# Nanobody variants against a head-tail adaptor protein

The target is a head-tail adaptor protein from Eubacteriales.

Target sequence: MILDSGILTVFGRVDVSGGGNMPAYRPVKKHQGWYGKLAFETAPAYPTERREDVETSLRVRIHRNDAVTNYDFVILREADAPEDGDRRLEVTRAYHGTDDESGEEITDLTLREVEA

Starting nanobody (the binder), numbered sequentially: QVQLQESGGGSVQAGGSLKLSCAASGRISSKVNRGWFRQAPGQDREFVATIFRNGNILYADSVKGRFTISRDNAKNTGYLQMNSLKPEDTAVYYCAAKSRSSGTGPSGSDYWGQGTQVTVSS

This is the structural model for those sequences.
């Protein structure tokens, strides 16, 4: 497996209400490292998803990190377009396991850009 | 089996410079990602710089313009030139290299060095 598409940072959200702070979520870094792009899936992930949302999904692979969930968001910096800056995407699916063919311990993420 | 070893760390005054080296022992492909990460006390490890196997380079915004990553494939060594150092650059610096997978066997983790301390005093 080749993880040469860029640098990916995974942020969780921690409720920081109470203790004198206003109700809010604080991002908490869960993972930062190299990522690789996976082949696109064209089928809708959920019956209610719009076809455009499925077609704009990005799938990526990182080294296995079981703390990553589908409530997290990611920041990507792409290796071949660093001048485009960071991209923020939401994790819609997190799969943790062993790749059956290679035996590698992996976390695969389905990512979606937030629509305006 | 590959081992990475950092060198070149130390103490320096703000505004100073240091050059870190990361030598790989054993055979490592010249076409793998190499990177630098750092960890300050009580903080998560954070990305600093990487040079990808195709030669593309990324920097963290906090170091862009001040740090330069490079590699010497003949010496199997990566470098991080750190200029205009600030106290917030104080950390243990780790080098990493991507373990190359050919689709055989488990590849659980990248190779990591033991770390070298960089201390920047005001």
């Amino acid at each position: 497996m080749i993880l040469d598409s860029g640098i990916l940072t995974v942020f969780g959200r921690v409720d920081v209400s109470g203790g004198g702070n206003m109700p809010a979520y604080r991002p908490v870094k869960k993972h930062q490292g190299w990522y690789g792009k996976l082949a696109f899936e064209t089928a809708p992930a959920y019956p209610t998803e719009r076809r455009e949302d499925v077609e704009t999904s990005l799938r990526v692979r990182i080294h296995r990190n079981d703390a990553v969930t589908n409530y997290d968001f990611v920041i990507l910096r792409e290796a071949d377009a660093p001048e485009d800056g960071d991209r923020r995407l939401e994790v819609t699916r997190a799969y943790h396991g062993t790749d059956d063919e290679s035996g590698e311990e992996i976390t695969d993420l389905t990512l979606r850009e937030v629509e305006a | 089996q590959v081992q990475l070893q950092e060198s070149g760390g130390g103490s320096v005054q703000a505004g100073g410079s240091l050059k870190l080296s990361c030598a790989a022992s054993g055979r490592i492909s010249s076409k793998v990602n190499r990177g630098w990460f750092r960890q300050a006390p009580g903080q998560d490890r954070e990305f600093v710089a990487t040079i990808f196997r195709n030669g593309n380079i990324l920097y963290a915004d906090s170091v862009k313009g001040r740090f330069t990553i490079s590699r010497d494939n003949a010496k199997n060594t990566g470098y991080l030139q750190m200029n205009s150092l600030k106290p917030e650059d104080t950390a243990v610096y780790y080098c990493a290299a991507k373990s190359r997978s050919s689709g055989t066997g488990p590849s659980g983790s990248d190779y990591w060095g033991q770390g070298t301390q960089v201390t920047v005093s005001s």

All structures and binding effects described here are computed, and none is a laboratory measurement.

## N56S

N56S, in CDR2, leaves computed binding about the same. Serine still touches target A79 but trades asparagine's hydrogen bond to that backbone for one to target D80, apparently an even exchange. The starting design remains the reference.

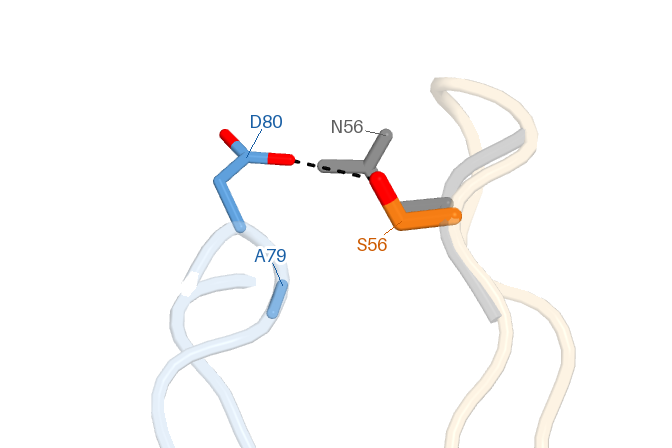
N56S beside target A79 and D80, with the old side chain in gray, the new in orange and target residues in blue. Throughout, dashed lines are the polar contacts of just the one model drawn; the text goes by what most predictions agree on, which may be fewer bonds.

## G108F + D110E

Computed binding goes up with the CDR3 pair G108F + D110E, which becomes the reference. The longer E110 keeps the hydrogen bond to target H63 but loses contact with target W34. F108, replacing a glycine that only grazed H63, finds no steady partner. The contacts do not explain the gain, and neither mutation is isolated.

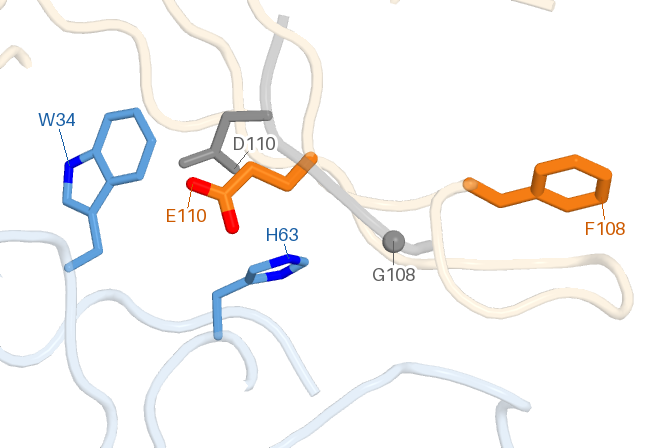
G108F + D110E with target W34 and H63.

## L58R

L58R, in CDR2, makes the modelled interaction much weaker and is dropped. Leucine rests against target G6, R77, E78, A79 and P82. Arginine hydrogen-bonds to the backbone of target E78, A79 and A81 but gives up the G6 and P82 contacts. Lost nonpolar packing and a positive charge beside R77 may outweigh the new bonds.

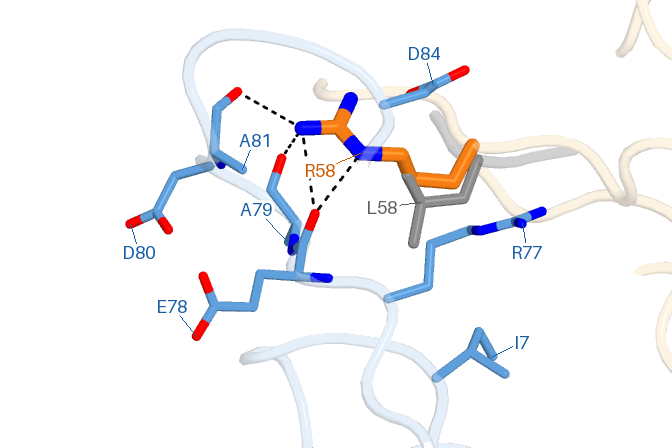
L58R with the target segment from R77 to A81.

## K98S

With K98S in CDR3, the nanobody is expected to be a stronger binder, and this variant becomes the reference. Lysine lies against target L3 and W34 and forms a salt bridge with target E104, whereas serine keeps only the W34 contact. Binder E110 also loses its hydrogen bond to target H63. These losses cannot explain the gain, but confining a flexible, charged lysine here may cost more than its salt bridge returns.

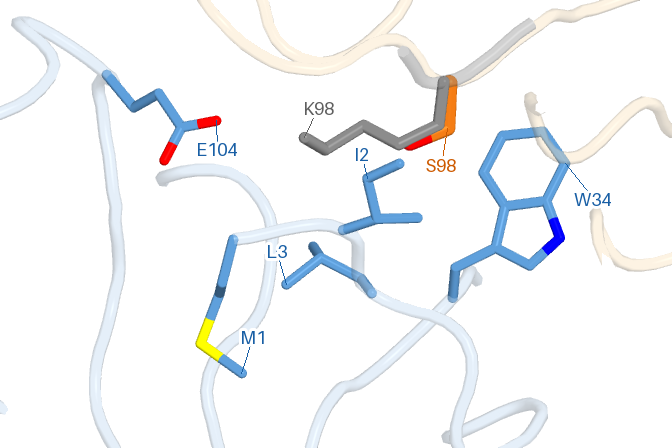
K98S with target L3, W34 and E104.

## F52Y + R53K + G105S

Computed binding falls sharply with F52Y + R53K + G105S, so the reference stands. In CDR2, Y52 keeps phenylalanine's contacts with target D4, G6, W34 and A79 and adds a hydrogen bond to the target I7 backbone. K53 preserves the D4 salt bridge but loses target I2, while CDR3 position 105 has no steady contact either way. Binder L58 loses target A79. No single cause is evident.

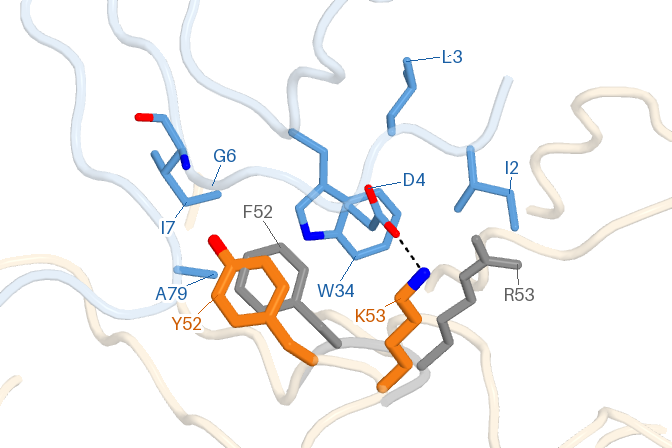
F52Y and R53K with target I2, D4, G6, I7, W34 and A79.

## N56M + S98F + S101N

N56M + S98F + S101N has little effect on computed binding and is not kept. M56 adds contact with target D80, and the F98 ring reaches beyond target W34 to I2 and L3. In CDR3, N101 loses serine's hydrogen bonds to target S102 and E104. Added packing and lost polar contacts may cancel.

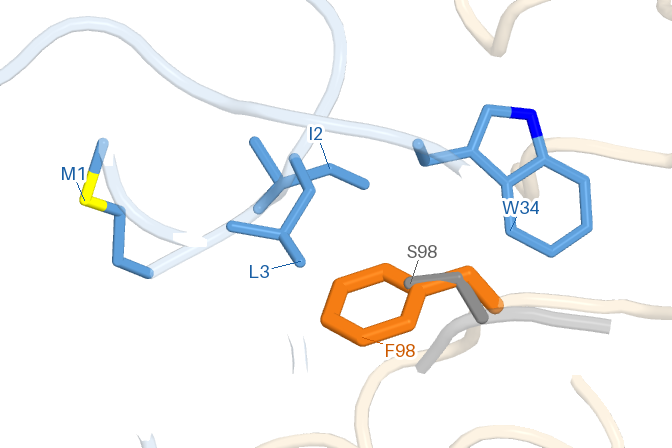
S98F with target M1, I2, L3 and W34.

## F52Y

F52Y alone is expected to give a much weaker binder and is set aside. The ring keeps its partners and gains a hydrogen bond to the target G6 backbone, but binder L58 loses target A79 and P82. The extra hydroxyl may be hard to accommodate in this reference, although the contacts do not establish why.

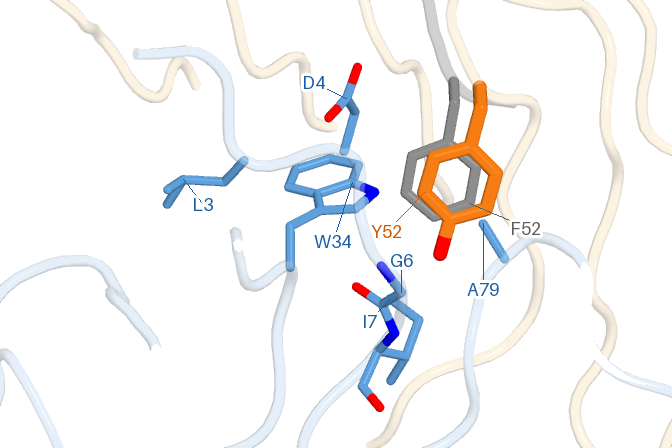
F52Y with target D4, G6, W34 and A79.

## S98H + S99G + E110S

The modelled interaction is essentially unchanged by S98H + S99G + E110S, and the reference stays. H98 adds contacts with target I2, L3 and H63 and hydrogen-bonds to the L3 backbone. G99 only brushes I2. The shorter S110 trades packing against target W34 and H63 for a hydrogen bond to H63, perhaps offsetting the additions at position 98.

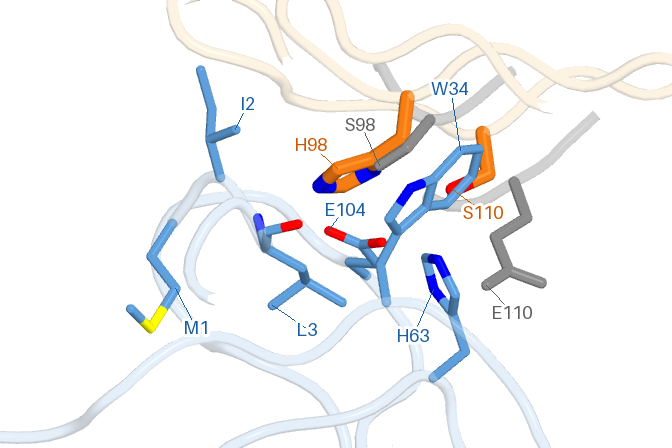
S98H and E110S with target I2, L3, W34 and H63.

## G35P + A96S

G35P + A96S sends computed binding far down and is discarded. No reliable binding arrangement emerges. In the reference, G35 in CDR1 skims target W34 and A96 in CDR3 rests against it. Proline may distort the backbone, or serine may put a polar group where a methyl suits the indole ring.

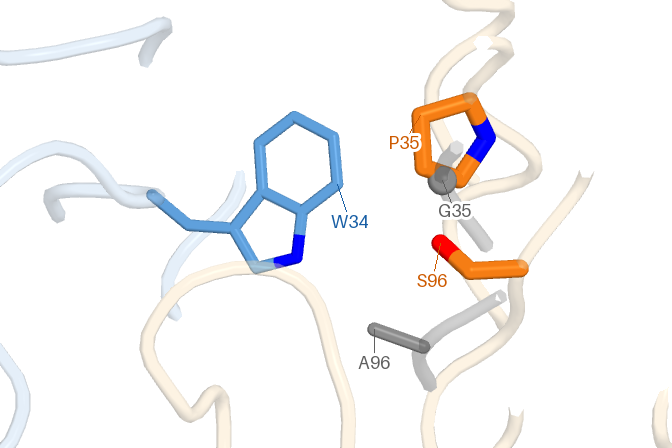
G35P + A96S with target W34.

## G103H + S109L + E110W

The modelled interaction gets weaker with the CDR3 mutations G103H + S109L + E110W, which are not retained. W110 keeps glutamate's contacts with target W34 and H63, adds target G33 and hydrogen-bonds to H63. H103, like the glycine, hardly meets target S102, and L109 loses serine's faint H63 contact. The contacts leave the decline unexplained, though the added bulk may strain the loop.

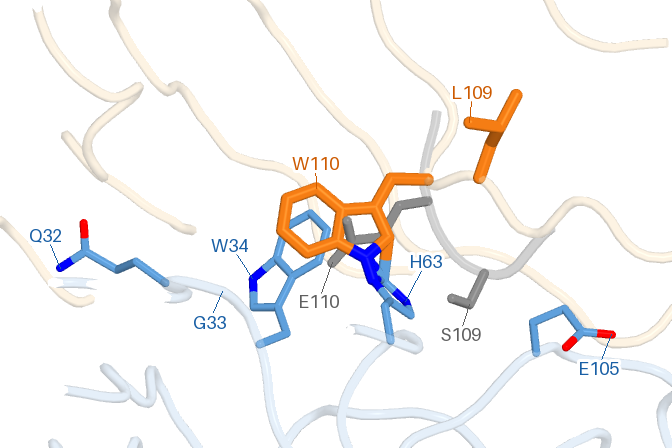
S109L and E110W with target G33, W34 and H63.

## R34M + S98L + E110T

R34M + S98L + E110T is expected to be a weaker binder, leaving the reference in place. CDR1 position 34 only grazes target W34 before and after. L98 adds target I2 and L3, while T110 loses W34 but hydrogen-bonds to target H63 and, through its backbone, E104. Binder L58 loses target A79. The cost cannot be assigned to any one mutation.

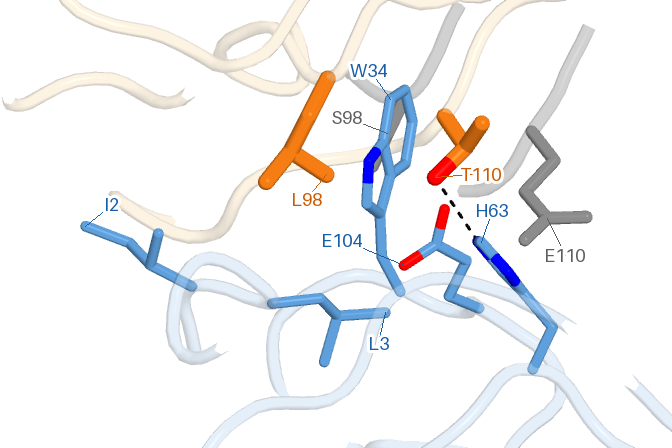
S98L and E110T with target I2, L3, W34, H63 and E104.

## V32G + F52Y + P106T

Computed binding goes up with V32G + F52Y + P106T, and all three enter the reference. Y52 again hydrogen-bonds to the target G6 backbone. G32 in CDR1 and T106 in CDR3 replace residues without steady contacts and lightly touch target I2 and target S102 and E104, respectively. Binder S98 gains a hydrogen bond to target H63 and binder F108 reaches target M1, while binder R53 loses its salt bridge to target D4.

Because F52Y alone lowers computed binding, the gain appears to need one or both companions. They may let the loops settle differently around the tyrosine.

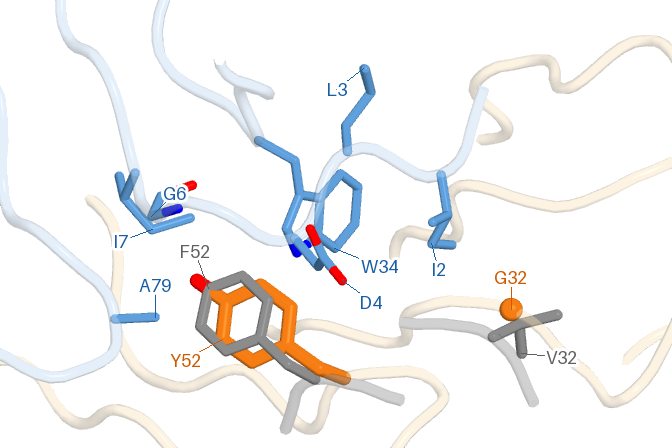
V32G and F52Y with target I2, D4, G6, W34 and A79.

## N33P + N54R + S107G

N33P + N54R + S107G produces no clear change in computed binding and is not adopted. In CDR1, P33 stays against target W34 but cannot supply asparagine's hydrogen bond to the target L3 backbone. Position 54 in CDR2 remains without a steady partner, and G107 in CDR3 loosens the contact with target E104. New contacts, including binder K31 with target I2, may compensate.

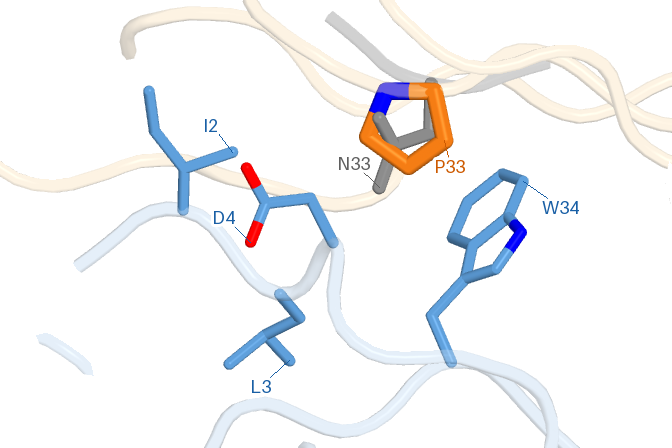
N33P with target L3 and W34.

## G35S + S107G

A much weaker binder is expected from G35S + S107G, so the reference holds. The complex cannot be modelled with confidence. G35 lies just beside target W34, and S107 touches target E104. Since S107G is tolerated in the preceding variant, G35S is the likelier cause, suggesting little room for a side chain there.

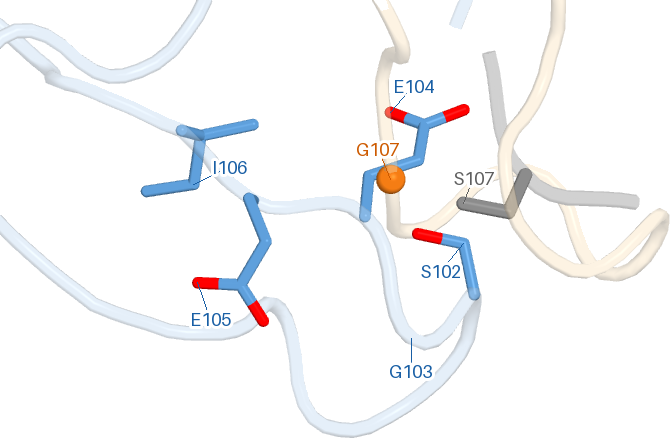
S107G, laid onto the reference pose, with target S102 to I106.

## G32Y + R53S + S98V

G32Y + R53S + S98V greatly weakens the modelled interaction and is not carried forward. Y32 and S53 both lose touch with target I2. V98 keeps target W34 and gains L3 but, lacking a hydroxyl, loses the hydrogen bond to target H63. Binder F108 also loses target M1 and its backbone bond to target E104. These losses plausibly add up.

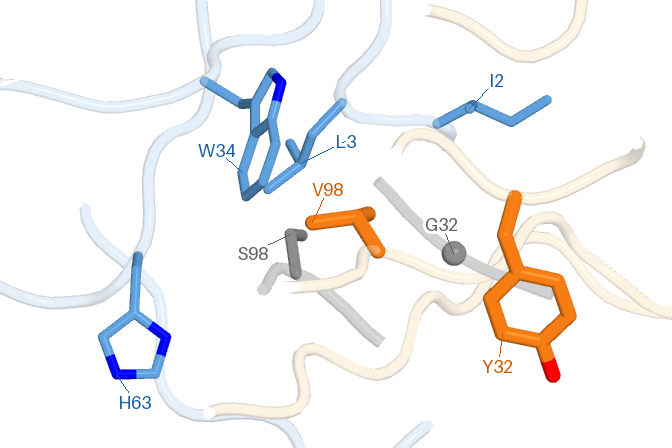
G32Y and S98V with target I2, L3, W34 and H63.

## L58I + E110D

Computed binding drops steeply with L58I + E110D, and the reference is unchanged. The β-branched I58 keeps target R77 but exchanges target I7 for G6 and A79. The shorter D110 loses target H63, as does binder S98, and binder A96 loses target W34. Both mutations are chemically conservative, so shape or reach probably matters at one or both sites.

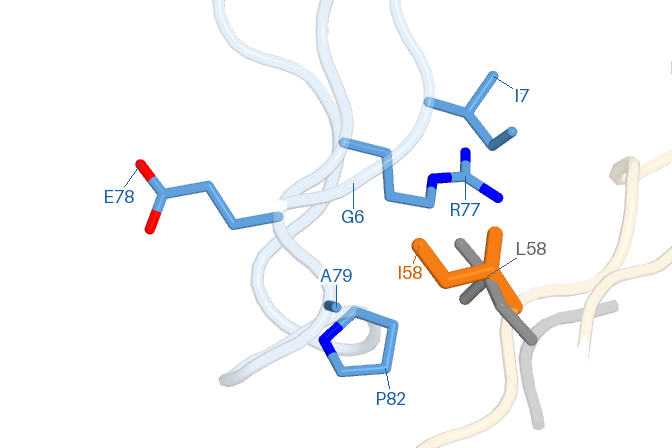
L58I with target G6, I7, R77 and A79.

## Final design

The best design carries V32G + F52Y + K98S + P106T + G108F + D110E. It is expected to be a much stronger binder than the start, and its interface is predicted with confidence.

Final sequence: QVQLQESGGGSVQAGGSLKLSCAASGRISSKGNRGWFRQAPGQDREFVATIYRNGNILYADSVKGRFTISRDNAKNTGYLQMNSLKPEDTAVYYCAASSRSSGTGTSFSEYWGQGTQVTVSS

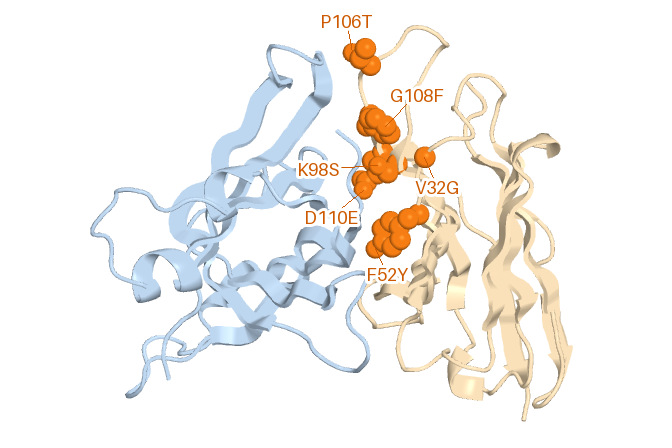
The final complex, with the target in pale blue, the binder in pale orange and side chains that differ from the start as orange spheres.

## What the predictions favor

The predictions favor close packing around target W34, supplied by binder N33, Y52, A96 and S98, with a hydrogen bond from T50. Binder position 35 appears to need glycine, since both variants replacing it lack a reliable pose. Position 52 suits an aromatic ring, with tyrosine favored only alongside V32G + P106T.

Target I7 and R77 are best met by leucine at binder position 58. Framework residues complete this side, with F47 against target I7 and Q32 and D61 in a salt bridge with R77.

Around target H63, the predictions favor serine over lysine at binder position 98, with glutamate at 110. Larger residues at 98 bring no net gain in the combinations tried. Binder F108 covers target M1, I2 and E104, and binder R53 also meets I2.

The changes to avoid are arginine at 58, a side chain at 35, F52Y alone and, less certainly, bulky additions to CDR3. Extra hydrogen bonds or salt bridges do not by themselves raise computed binding.